# Mutating a minibinder against Terribacillus FbpA

The target is the Fur-regulated basic protein FbpA from Terribacillus, possibly just one domain of it: MSVQAAVSLTPEQIKARKERRKVLIEELNRFGVTWYGDRPVKDLSLAELEHLNIRERGYQAKIYTRKMREEEEFGY

The starting design is a 94-residue minibinder: MSRKEVEEYLEIGRRKAEEFEKEFIKHGGDPELAEDMAQLGFFAFESFLRGMDEDLPPETREYNIILFADLLVKLLEVMSENPEKLMKIFKKLQ

Predicted structure:
Amino acid sequence: MSVQAAVSLTPEQIKARKERRKVLIEELNRFGVTWYGDRPVKDLSLAELEHLNIRERGYQAKIYTRKMREEEEFGY
Amino acid sequence: MSRKEVEEYLEIGRRKAEEFEKEFIKHGGDPELAEDMAQLGFFAFESFLRGMDEDLPPETREYNIILFADLLVKLLEVMSENPEKLMKIFKKLQ
């Protein structure tokens, strides 16, 4: 087994990842997303948080864009 | 692609990601980094497959192609944090 320092995350990287988790959870909470299935979002892995956040951001943008297009083209 | 084909490839992708994660750790890789790369890689592959799923609406397929691109960028960002250390491990996996 190699020495942890050779492939381990640095203290700076660990700190940055913890801050990234916090930001992702806060963003999901702003979208009203506090659970993913039967798991609270705070228990998700960083990769799961990134994935869910990208999905939610794209979904919200899609809904907004479609509403704006419909209002401009059809007036309802 | 049919939904059945999508599900078949999803199973293959899941196995490949799990194998990569285990081998990366076995060769001295950080377990959290291994999980990040394996999961992001699988999520990107999943989005790619859903972008080709004929049983999904065209808008949903397009959305998944965009997700695929975003997830690939995120994976590259993670890999770029330790490029020289990662290369040493990847050489051992070959």

The binder's second and third helices lie against a target helix that presents Ala47, His51 and Ile54 as packing surfaces, with Glu48, Glu50 and Arg55 alongside. The site also takes in the target's Gln13 and Arg17, and a loop carrying Val7.

Every structure here is a model, and every outcome is a prediction rather than a measurement. Each variant is built on and compared with the best design so far, the template. Mutations always refer to the binder.

## L40F, E59M and K74A

Leu40 packs on the target's Ala47, and Glu59 grazes its Lys62. Lys74 packs against and forms a salt bridge with target Glu50, while lying near the like-charged Arg20.

Predicted binding drops sharply. The variant cannot be placed reliably on the target, so its contacts are unknown. A crowded phenylalanine or the missing salt bridge could be responsible, but the three mutations cannot be separated.

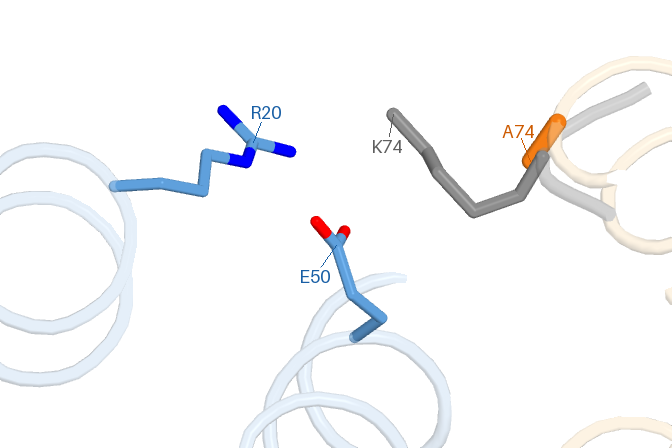
K74A near target Arg20 and Glu50, with the variant laid onto the template's pose, the old side chain in gray, the new one in orange and target residues in blue. The close-ups each come from a single predicted structure, whose polar contacts are dashed; the discussion ignores those that don't recur across predictions.

## I89V

Ile89, in the binder's third helix, packs on Val7 in the target's loop.

The variant's predicted affinity is far lower than the template's, and again no trustworthy pose emerges. Valine is only one carbon smaller, so this hydrophobic contact may depend on isoleucine's full reach.

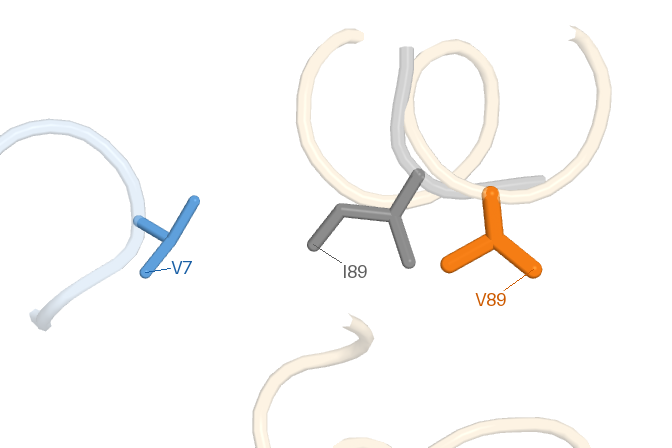
I89V beside target Val7.

## L67I

Leu67, also in the third helix, packs on the target's Ile54 and Arg55.

With L67I in place, binding is predicted to be stronger, and this becomes the template. Ile67 touches the same two residues. Isoleucine is as large as leucine but branches closer to the backbone, so the gain may come from a better-fitting shape.

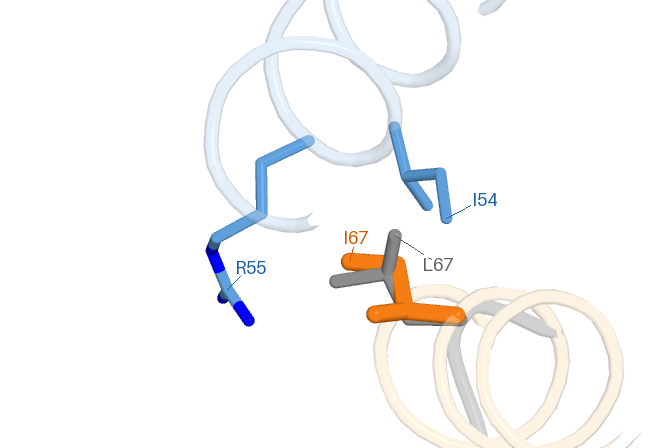
L67I with target Ile54 and Arg55.

## D36M and F43Y

In the second helix, Asp36 forms a salt bridge with the target's Arg17, and Phe43 packs across its Ala47, Glu48 and His51.

The computed verdict is a large loss. Met36 packs on target Leu46 and Ala47, and binder Asp30 picks up a salt bridge to Arg17, but Tyr43 keeps only His51. Removing the acid, adding a hydroxyl to a well-packed ring, or both could account for the drop.

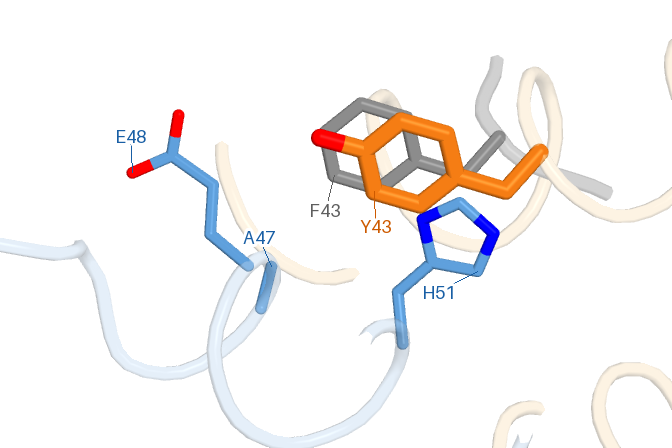
F43Y with target Ala47, Glu48 and His51.

## T60D and K92R

Neither Thr60 nor Lys92, both in the third helix, touches the target consistently.

The variant probably binds more tightly, the prediction says, and both mutations are carried forward. Asp60 forms a salt bridge with target Lys62, while Arg92 makes no lasting contact. The binder's Glu59 and Glu81 gain salt bridges to Arg66 and Arg17 respectively, though its Glu32 stops packing on Arg17. Better charge pairing is a plausible reason, but neither mutation is tested alone.

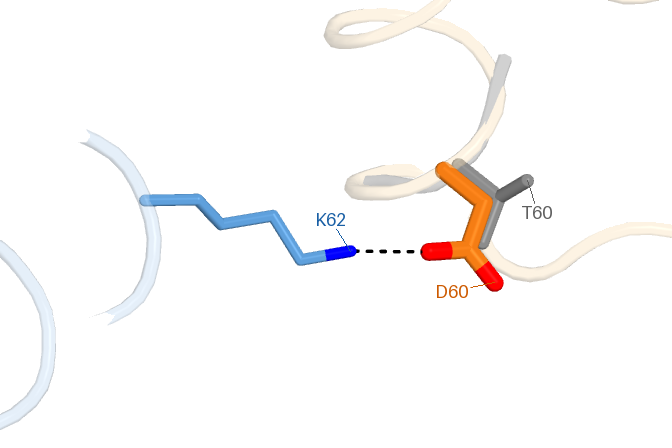
T60D beside target Lys62.

## E11K and I66N

Glu11 in the first helix and Ile66 in the third have no regular partner on the target.

Predicted binding goes up, and both mutations join the template. The new side chains also stay off the target. Binder Glu32 resumes packing on Arg17, but the contacts offer little else to explain the gain.

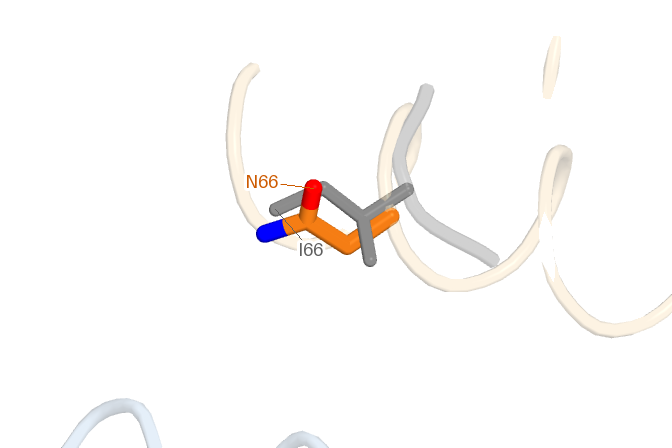
I66N, with no target residue close enough to draw.

## S47N, Y63L and E81M

Ser47 brushes the target's His51. Tyr63 hydrogen-bonds to the backbone of target Arg55 and packs on Arg55, Gly58 and Tyr59. Glu81 makes a hydrogen bond to target Gln13 through its own backbone.

Predicted affinity is similar, so the template stays. Asn47 gains a hydrogen bond to His51, and Met81 keeps the backbone bond while packing on Gln13. Leu63 retains only Gly58, and binder Glu59 loses its salt bridge to Arg66. Gains and losses may be cancelling out.

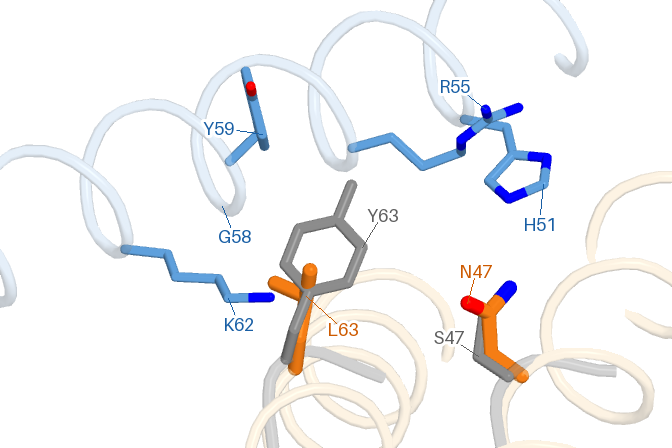
Y63L and S47N with target His51, Arg55, Gly58, Tyr59 and Lys62.

## L40I and K85N

Leu40 rests on the target's Ala47, and Lys85 lies against its Ala6 and Val7.

With these mutations, modelled binding is about the same, and neither is kept. Ile40 still packs on Ala47, while the shorter Asn85 reaches only Val7. The Ala6 contact appears dispensable here.

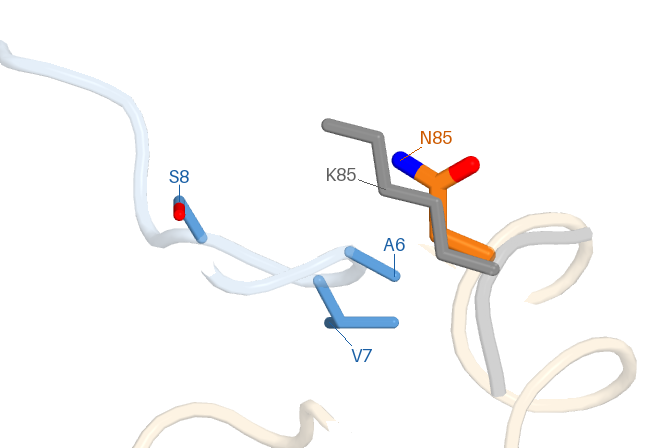
K85N with target Ala6, Val7 and Ser8.

## E32A and L40V

Glu32, in the second helix, packs on the target's Leu9 and Arg17 and forms a salt bridge with the latter. Leu40 sits on target Ala47.

The prediction is a heavy loss. Ala32 has just a hydrogen bond from its backbone to Arg17, while Val40 still touches Ala47. The missing salt bridge and packing are the natural suspects, though the smaller valine may contribute too.

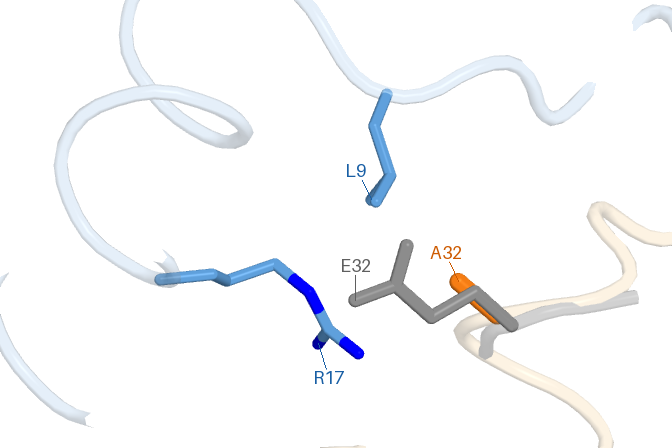
E32A with target Leu9 and Arg17.

## K74I

Lys74 pairs with the target's Glu50 through both packing and charge, close to its positive Arg20.

This variant is predicted to bind more loosely. Ile74 still packs on Glu50 but cannot form the salt bridge, and binder Glu81 loses its backbone bond to Gln13. The attraction to Glu50 seems to outweigh any repulsion from Arg20, which also fits the earlier drop in the variant containing K74A.

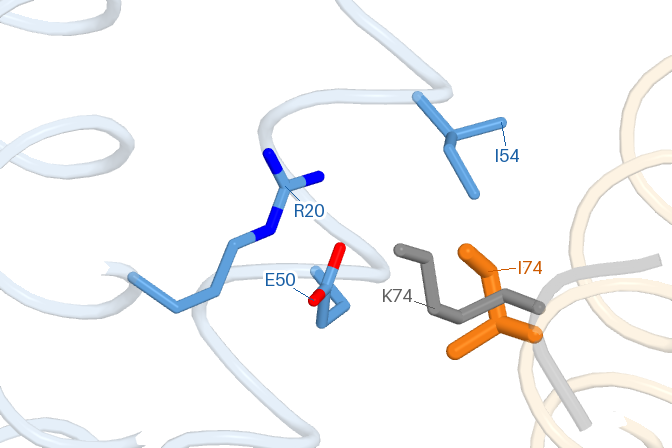
K74I with target Arg20, Glu50 and Ile54.

## K16E, K22R and P83R

Lys16 and Lys22 in the first helix and Pro83 in the third all lack a stable target contact.

Predicted binding rises, and all three enter the template. None of the new residues engages the target, but others shift. Binder Lys85 now packs on Ser8 and hydrogen-bonds to Gln13, and Lys88 packs on Val7, while Glu32 lets go of Leu9 and Glu81 loses its bond to Gln13. Replacing proline could let the nearby helix settle differently, though any of the three may matter.

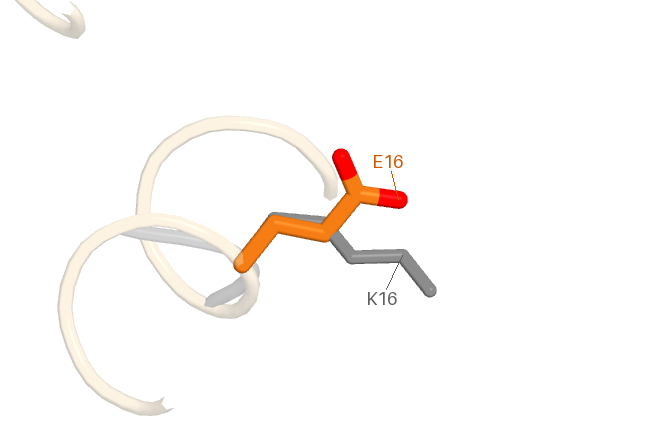
K16E, with no target residue near enough to show.

## E35R and P57S

Glu35 skims the target's Ser45 and Ala47. Pro57, in a binder loop, has no consistent target contact.

Computed affinity is similar, and the template is unchanged. Neither Arg35 nor Ser57 holds on to the target, so the charge reversal is probably too peripheral to count.

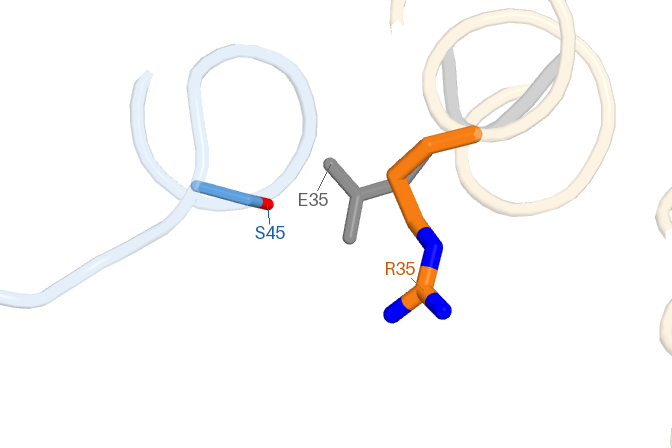
E35R near target Ser45.

## G41A and P57S

Gly41 in the second helix, like Pro57, makes no sustained contact with the target.

With both replaced, predicted binding is about level with the template, which stays. Ala41 and Ser57 add no contacts. Alanine generally suits a helix better than glycine, but no benefit shows here.

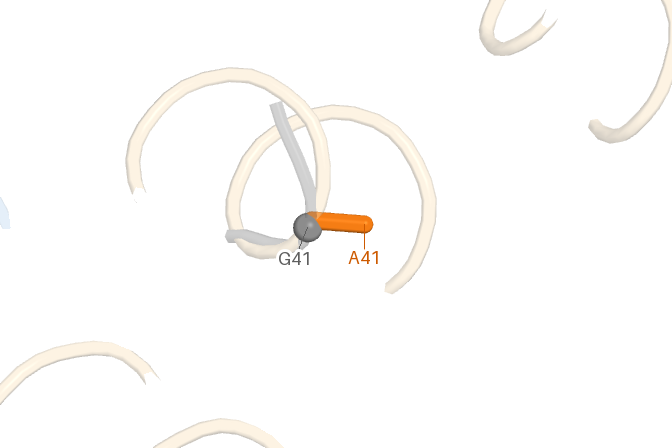
G41A, with no target residue within drawing range.

## D70M and E81D

Asp70 packs on the target's Ile54, and Glu81 now only grazes its Gln13.

The computed verdict is neutral, so neither mutation is kept. Met70 also packs on Ile54, and Asp81 remains marginal. A hydrophobic partner might seem better for isoleucine, but position 70 appears to accept either kind.

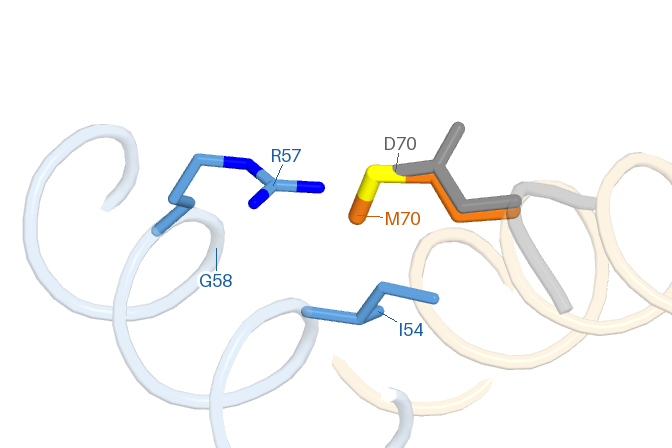
D70M with target Ile54, Arg57 and Gly58.

## K11E and K88E

K11E restores the starting residue at a position clear of the target. Lys88 packs on target Val7.

In the prediction, the variant is probably indistinguishable from the template, which is retained. Glu11 makes no steady contact and Glu88 hardly reaches Val7. This suggests that neither lysine is essential.

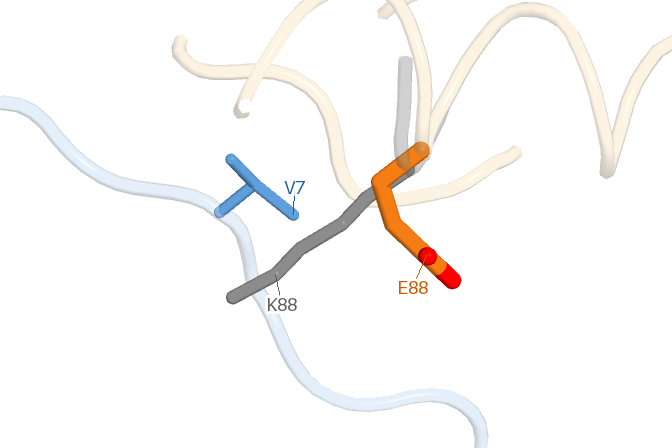
K88E beside target Val7.

## Q39R and E81H

Gln39 hydrogen-bonds to the target's Ser45 and packs on its Ala47. Glu81 sits at the fringe of target Gln13.

Predicted binding stays put, as does the template. Arg39 keeps Ala47 and trades the hydrogen bond for packing and a salt bridge with Glu48, while binder Phe43 loses Ala47. His81 scarcely touches Gln13. The new salt bridge may simply offset what is lost.

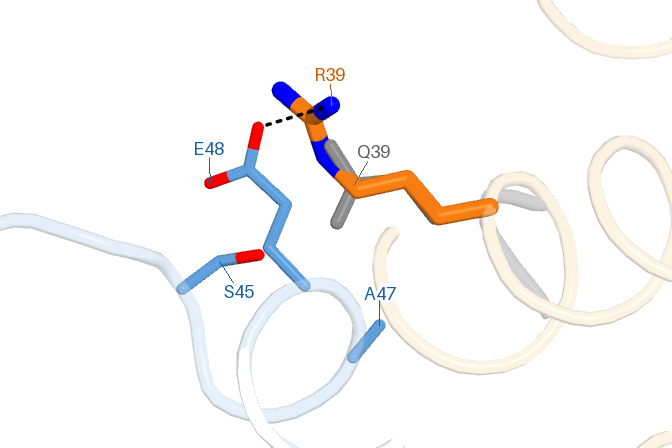
Q39R with target Ser45, Ala47 and Glu48.

## The final design

The best design carries E11K, K16E, K22R, T60D, I66N, L67I, P83R and K92R: MSRKEVEEYLKIGRREAEEFEREFIKHGGDPELAEDMAQLGFFAFESFLRGMDEDLPPEDREYNINIFADLLVKLLEVMSENREKLMKIFKRLQ

It is predicted to bind far better than the start, with a confidently modelled interface. In this model, binder Gly28 and Asp30 form backbone hydrogen bonds with target Val7, and Arg92 reaches the target's Gln4 and Ala5.

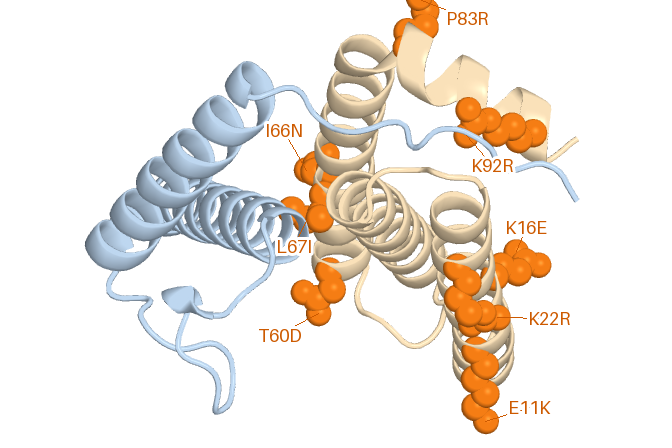
The final complex, with the target in pale blue, the binder in pale orange and the side chains that differ from the start as orange spheres.

## What FbpA wants from a binder

The predictions favor a closely fitted hydrophobic center. On the binder, that means Phe43 over the target's Ala47, Glu48 and His51, leucine or isoleucine at 40 against Ala47, and Ile67 and Leu71 against Ile54. Ile89 covers target Val7, and shortening it is the costliest single mutation.

Around that center they favor complementary charges: binder Glu32 and Asp36 for target Arg17, Lys74 for Glu50, and Glu59 and Asp60 for Arg66 and Lys62. Binder positions 35, 39, 57, 70, 81 and 88 look more forgiving.

The predictions argue against valine at 89 and against removing the charge at 74. Losing the acids at 32 or 36, putting phenylalanine or valine at 40, and putting tyrosine at 43 also look risky, though each appears only alongside other mutations.